The starting design was a helical minibinder of 81 residues, modelled against a SnoaL-like domain-containing protein from Mycolicibacterium smegmatis.

Target sequence: MTDTPTPRQVLQKLLDGVSAGQWGELAALYAPDTVVEHPLARDHTRMLRGRDTLAAHFDRIAATGLCLTAGAPAFHDVTDPDLVIAEFIYSASASDGRTFDVPACFIWRVEQGLITHARDYLGTLSTP

Starting binder: SVALALAAQLDDEEKEAFLERLAEDPSPRVASFGARVLAERRAGNPPGSFEFQVLLLQMLPGSSEEEERRVAEALRRVLAR

This is the structural model for those sequences.
């Protein structure tokens, strides 16, 4: 029985952690020298380098009080065993009870059970 | 909402210009939001793109249609620069 999760399992762990509001635990899924991209962002969060930077990023999101629930991911077959591609929708709930959809496509490299490179294409928060 | 879609397009410098416009808004709610977030930016704690959208989203529920229109116009003017 292997202790090393697959790239799909690691991505599912991230989505489960987000859905459970466990923002403070998410950075442990990333390699110390990880690179996280948000290609659709035009500000300083477009490129985040390092586990500590990412932990601070997650702490900022947690402080907003936003609740995100990830829908079931659609995983796409890839030949590289270290890559994972998943499409899903976050359902975002604001503290006042309103909900919004955030479509997402994550393209990650996961090595030895840790995220080494993540390209997170996140859509904008919008009302249906 | 138009405001959230436009806010997603702002870079760091455009966010500052937008917040400066909001800090001068005649609505105390809008002005207080603009001033508070601007102060956080200037203290070295700028919100990122997703966080910024969330903060704006949380400010809008108490807004009148007129306030929402002024916020959207401020965004358009900043993006048109």
């Amino acid at each position: 029985m292997t202790d090393t999760p697959t790239p799909r399992q690691v991505l599912q762990k991230l989505l489960d952690g987000v859905s459970a509001g466990q923002w403070g635990e998410l950075a442990a899924l990333y390699a110390p020298d990880t690179v996280v991209e948000h290609p659709l962002a035009r500000d300083h969060t477009r490129m985040l380098r390092g586990r500590d930077t990412l932990a601070a990023h997650f702490d900022r999101i947690a402080a907003t009080g936003l609740c995100l629930t990830a829908g079931a991911p659609a995983f796409h077959d890839v030949t590289d065993p270290d890559l994972v591609i998943a499409e899903f929708i976050y359902s975002a709930s604001a503290s006042d009870g309103r909900t919004f959809d955030v479509p997402a496509c994550f393209i990650w490299r996961v090595e030895q059970g840790l995220i080494t490179h993540a390209r997170d294409y996140l859509g904008t928060l919008s009302t249906p | 909402s138009v405001a959230l879609a436009l806010a997603a397009q702002l870079d760091d410098e455009e966010k500052e210009a937008f917040l400066e416009r909001l800090a001068e808004d005649p609505s105390p709610r809008v002005a207080s939001f603009g001033a508070r977030v601007l102060a956080e930016r200037r203290a070295g704690n700028p919100p990122g793109s997703f966080e910024f959208q969330v903060l704006l989203l949380q400010m809008l529920p108490g807004s009148s249609e007129e306030e929402e229109r002024r916020v959207a116009e401020a965004l358009r003017r900043v993006l048109a620069r």

The binder's fourth helix laid F50, V54 and L57 against a hydrophobic patch formed by target L66, L68, F100 and L125. Its first two helices and nearby loops made largely polar contacts with the target loop from R42 to H44. Every structure and binding effect described here was computed, not measured. Each mutant was made by editing the incumbent, the best binder up to that point.

## Mutant 1: F50M/V54T

Binder F50 packed against target L66, L68 and L125, and binder V54 against target T64 and L66. The predicted effect of F50M/V54T was strongly unfavorable for binding. No reliable pose emerged. Trading a rigid ring for a flexible chain while adding a hydroxyl nearby may have weakened the hydrophobic contact, though neither edit was tested alone.

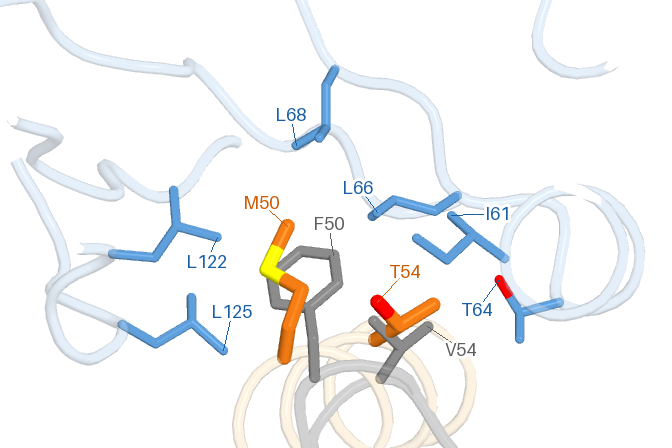
F50M/V54T near target T64, L66, L68 and L125, with old side chains gray, new ones orange and target residues blue. These views use one predicted model apiece and draw its polar contacts as dashes; a bond that most other predictions lack is treated as absent in the text.

## Mutant 2: D12F

Binder D12 hydrogen-bonded to the side chain and backbone of target H44, while lying against the like-charged target D43. Predicted binding by D12F fell far behind the incumbent's. The complex could not be modelled with confidence. Phenylalanine is bulky and cannot make those hydrogen bonds, which probably outweighed any relief of charge repulsion.

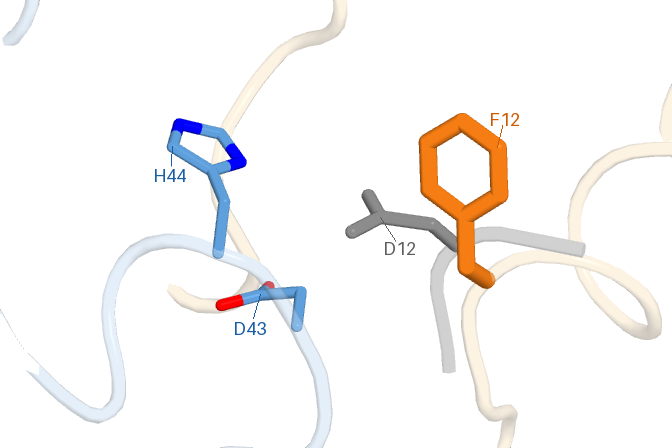
D12F beside target D43 and H44.

## Mutant 3: F50W

Binder F50 sat among target L66, L68 and L125. With F50W, the modelled complex seemed more loosely bound. Tryptophan kept those partners, reached target Y90, V102 and L122, and hydrogen-bonded to the backbone of target G123. The richer contacts did not explain the loss, although the larger ring may have fitted with some strain.

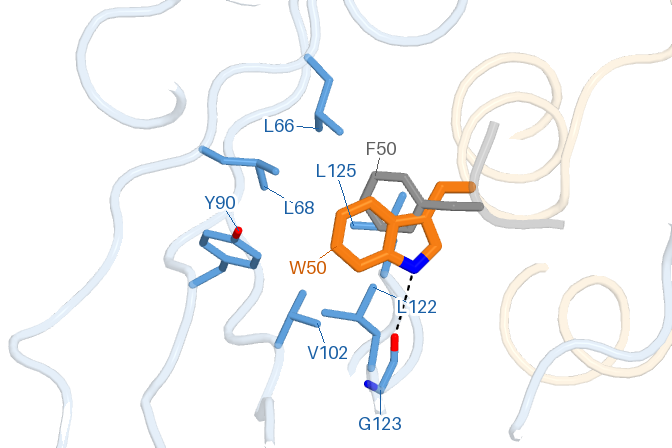
F50W among target L66, L68, Y90, V102, L122, G123 and L125.

## Mutant 4: L10G

Binder L10, in the loop after the first helix, only grazed target R42 and D43. L10G was computed to be very unfavorable for binding, and its placement was uncertain. Since leucine offered so little direct contact, glycine may instead have loosened the loop that positioned binder D11 and D12.

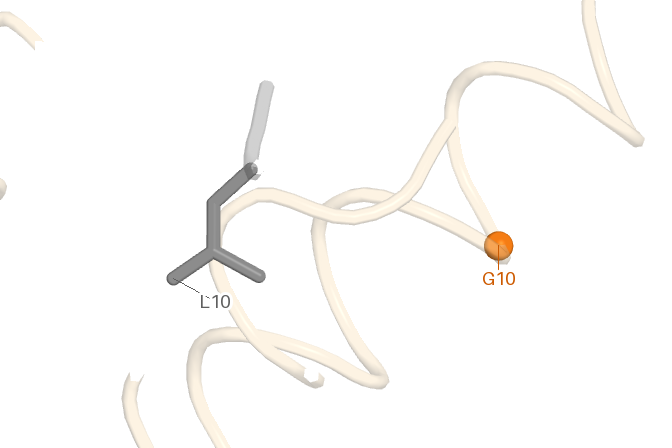
L10G laid onto the earlier design's pose, with no target residue close enough to be drawn.

## Mutant 5: L57Q/P61H

Binder L57 rested on target F100, and binder P61 on target D96. In predicted binding, L57Q/P61H trailed the incumbent. Glutamine still touched F100, and histidine hydrogen-bonded to target D96 and R98, but binder N45 and E51 lost their polar links to target R60. Those losses, or a polar amide on an aromatic surface, could account for the decline.

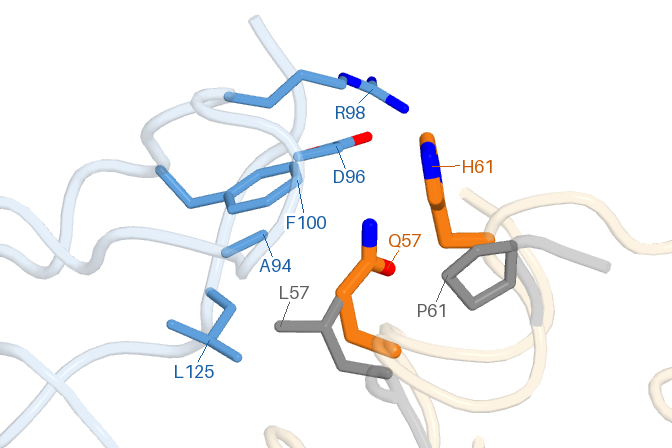
L57Q/P61H near target D96, R98 and F100.

## Mutant 6: G48S/E51S

Binder G48 lightly brushed target D43, H44 and T45. Binder E51 lay against target R60 and T64, forming a salt bridge with the arginine. With G48S/E51S, the computed complex seemed far more loosely bound, with no dependable pose. Serine could not replace that salt bridge, and a side chain at position 48 may have crowded the loop.

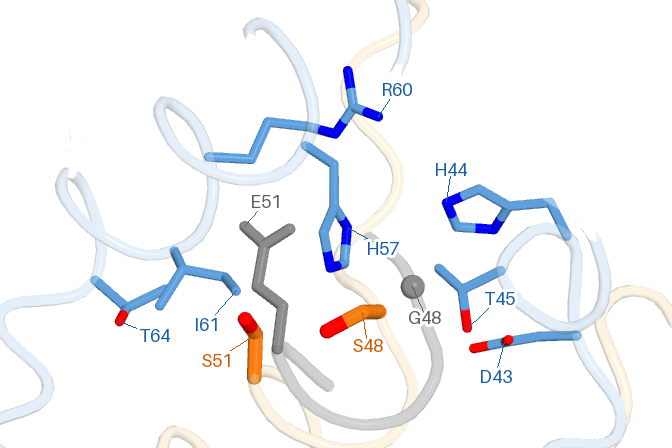
G48S/E51S near target D43, H44, R60 and T64.

## Mutant 7: K15I/E51L

Binder K15 paired with target D43, and binder E51 with target R60. The predicted effect of K15I/E51L on binding was severely unfavorable. No trustworthy arrangement was found. Both replacements removed a complementary charge, but their shares of the loss could not be separated.

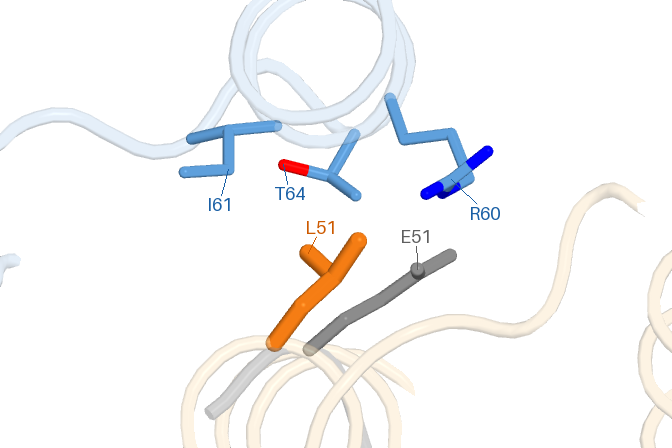
E51L beside target R60, I61 and T64.

## Mutant 8: P46G/E51F

Binder P46 leaned on target H44, and binder E51 on target R60 and T64. Modelled binding by P46G/E51F fell short of the incumbent's. Phenylalanine reached target W23, H57, I61, L66 and L68, while glycine scarcely met the target and binder F50 lost target L66. The added packing apparently failed to repay the missing salt bridge, the more flexible loop, or both.

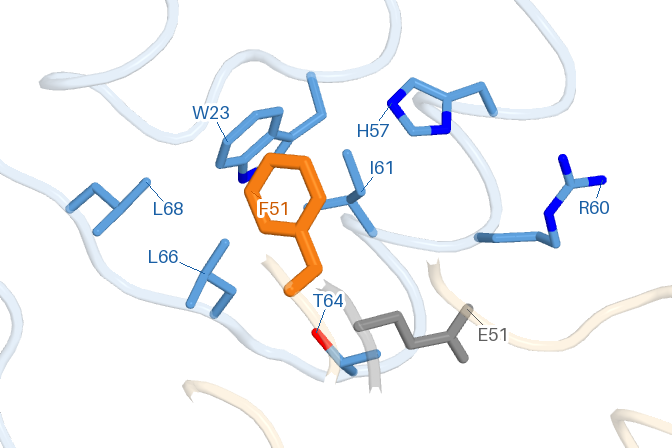
E51F among target W23, H57, R60, I61, L66 and L68.

## Mutant 9: A8V/P61R

Binder A8 touched target T124, and binder P61 touched target D96. With A8V/P61R, the complex was predicted to be less tightly bound. Valine kept the T124 contact and arginine formed a salt bridge with D96, so the contacts offered no clear explanation. Valine's poorer fit to helices, or the loss of proline's rigidity, may have mattered.

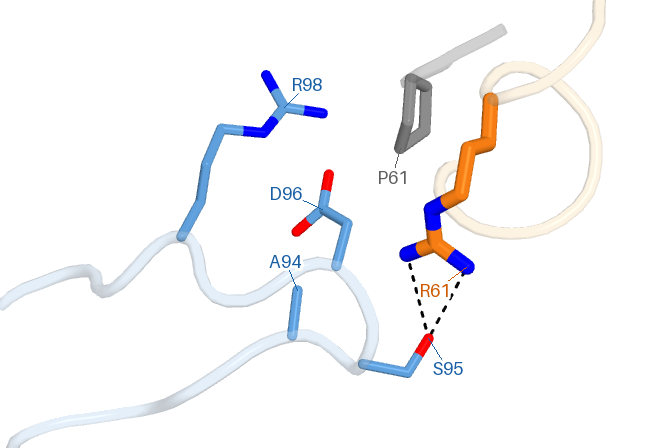
P61R near target D96 and R98.

## Mutant 10: A8G/F50G

Binder A8 met target T124, while binder F50 covered target L66, L68 and L125. A8G/F50G had a strongly unfavorable computed effect on binding and yielded no convincing pose. Glycine removes side-chain packing and tends to destabilize helices, and both costs plausibly applied at each position.

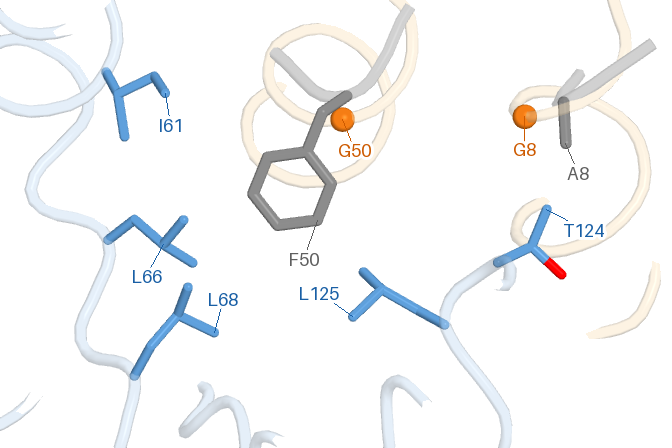
A8G/F50G near target L66, L68, T124 and L125.

## Mutant 11: Q58H/P61Y

Binder Q58 hydrogen-bonded to the backbone of target T64, and binder P61 lay on target D96. Predicted binding by Q58H/P61Y lagged far behind the incumbent's. Its docking remained unresolved. Histidine may have missed glutamine's hydrogen bond, or tyrosine may have suited the loop less well than proline.

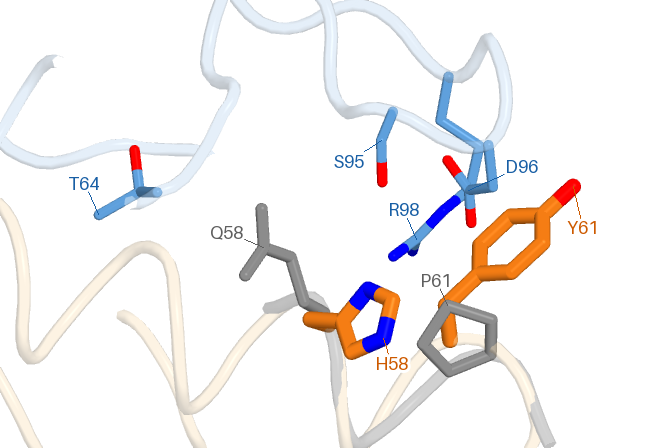
Q58H/P61Y laid onto the earlier design's pose, near target T64, D96 and R98.

## Mutant 12: K15M

Binder K15 packed against target D43 and formed a salt bridge with it. With K15M, the modelled complex seemed more tightly bound, and this mutant became the incumbent. Methionine made no lasting target contact, but binder D12 and P46 gained contacts with target H44, and binder S49 gained a hydrogen bond to D43. The benefit may have come indirectly, through these neighbors resettling.

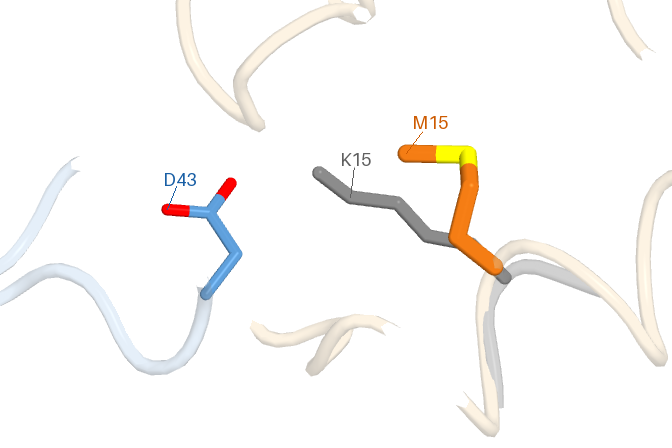
K15M beside target D43.

## Mutant 13: E51Q

Binder E51 still held its salt bridge to target R60 and touched target T64. E51Q was predicted to be unfavorable for binding. Glutamine packed against target I61 instead. Because it is nearly glutamate's size but uncharged, this lone edit suggested that the charge mattered, consistent with every earlier replacement of E51.

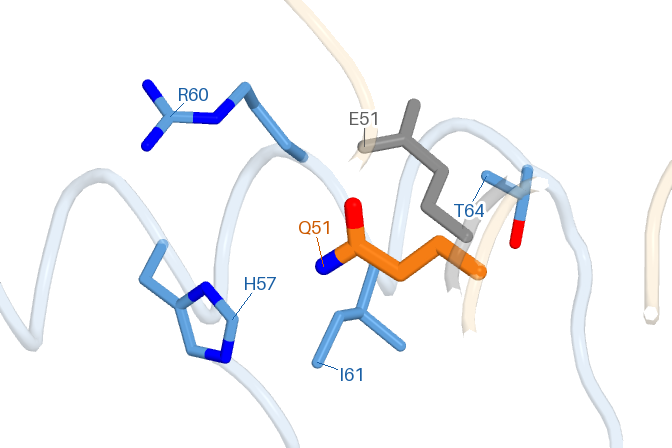
E51Q near target R60, I61 and T64.

## Mutant 14: R41A/N45R

Binder R41, in the third helix, had no persistent target contact, while binder N45 made a backbone hydrogen bond with target R60. Computed binding by R41A/N45R surpassed the incumbent's, and both edits were carried forward. Arginine kept the backbone bond and alanine stayed clear of the target. Binder F50 shifted from target V102 toward L125, and the new hydrogen bonds of binder P46 and S49 disappeared. These changes did not clearly explain the gain or assign it to either edit.

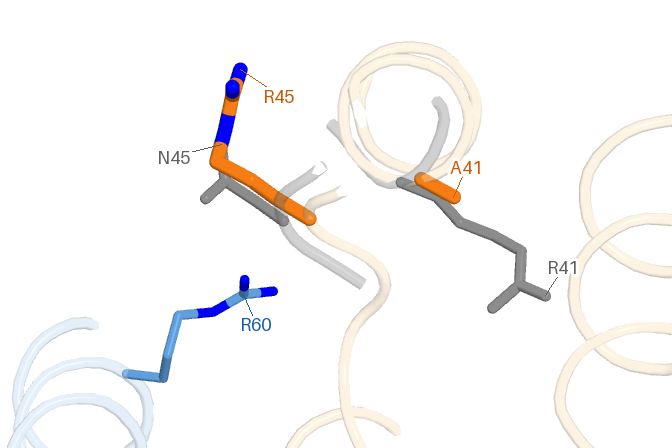
R41A/N45R with target R60.

## Mutant 15: A8L/F50Y

Binder A8 abutted target T124, and binder F50 now packed against target L66 and L125. With A8L/F50Y, the predicted complex seemed much more loosely bound and lacked a credible pose. Tyrosine may have buried an unpartnered hydroxyl among the leucines, or leucine may have been too large at position 8.

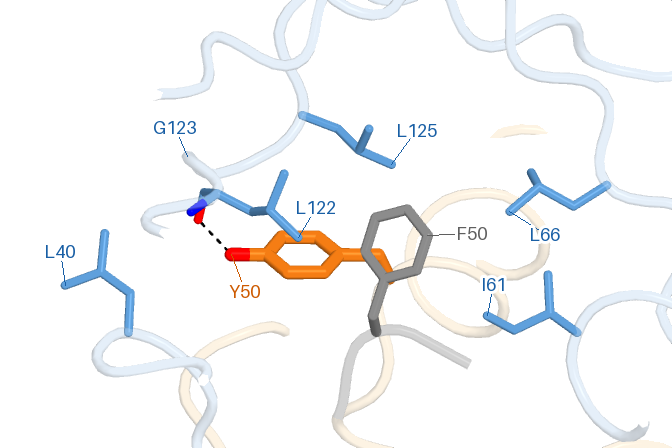
F50Y near target L40, I61, L66, L122 and L125.

## Mutant 16: M15K/L75A

Neither binder M15 nor binder L75, in the fifth helix, touched the target consistently. The computed effect of M15K/L75A was favorable for binding, making it the incumbent. Lysine recovered its packing and salt bridge with target D43, while alanine remained off the interface. Since removing that lysine had helped earlier, either its value depended on the intervening edits or L75A supplied the gain indirectly.

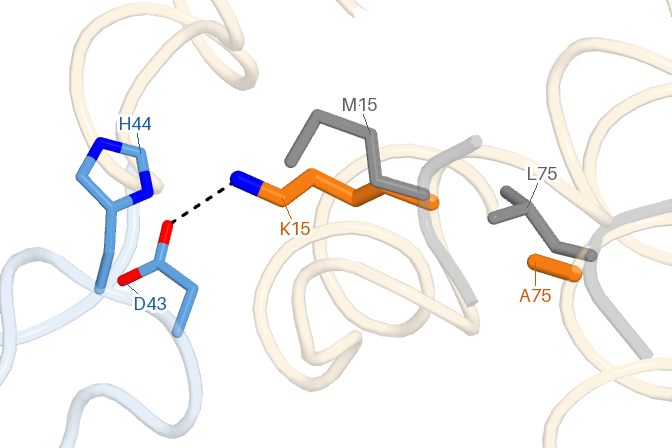
M15K/L75A with target D43 and H44.

## Mutant 17: L4Y/Q53H

Binder L4 packed against target L125. Binder Q53 lay on target T124 and L125 and hydrogen-bonded to the L125 backbone. In predicted binding, L4Y/Q53H trailed the incumbent by a wide margin. Tyrosine lost steady contact, histidine touched L125 without the hydrogen bond, and binder A8 came away from T124. Together, the edits probably loosened the hold on this target loop.

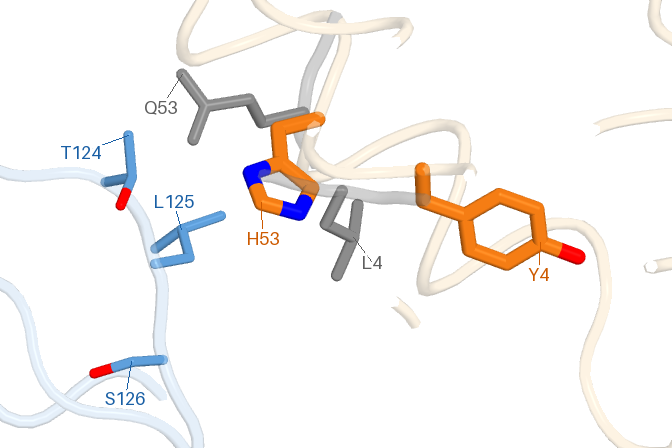
L4Y/Q53H near target T124, L125 and S126.

## The final design

The best design overall was mutant 16, which differed from the start by R41A/N45R/L75A, with lysine restored at position 15. Its interface was modelled with confidence, and its predicted binding was far better than the starting design's.

Final binder: SVALALAAQLDDEEKEAFLERLAEDPSPRVASFGARVLAEARAGRPPGSFEFQVLLLQMLPGSSEEEERRVAEAARRVLAR

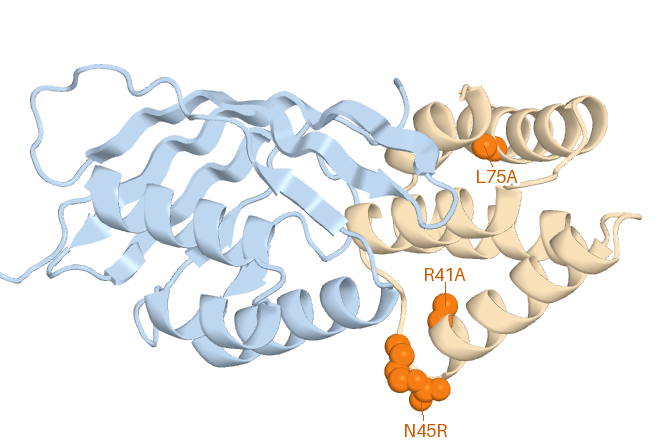
The final complex, with the target pale blue, the binder pale orange and the side chains changed by R41A/N45R/L75A as orange spheres.

## What the target wants

The predictions favored a hydrophobic center: binder F50 on target L66, L68 and L125, supported by binder V54 on target T64 and L66 and binder L57 on target A94 and F100. Phenylalanine at position 50 outperformed the larger tryptophan in a direct comparison.

Around that center, they favored an acid at binder position 51 facing target R60, and a small hydrogen-bonding side chain such as binder D12 at target H44. Binder D11 and E14 also paired with target R42, though neither was varied. Paired edits gave weaker support for keeping binder Q53 and Q58 to bond with the target backbone, L4 and A8 against target L125 and T124, and the loop prolines P46 and P61. Position 15 could carry lysine or methionine, depending on context.

The predictions argued against neutralizing binder E51, putting a bulky aromatic at position 12, or replacing L10 with glycine. Extra contacts alone were a poor guide, and none of the lasting edits added a direct contact of its own.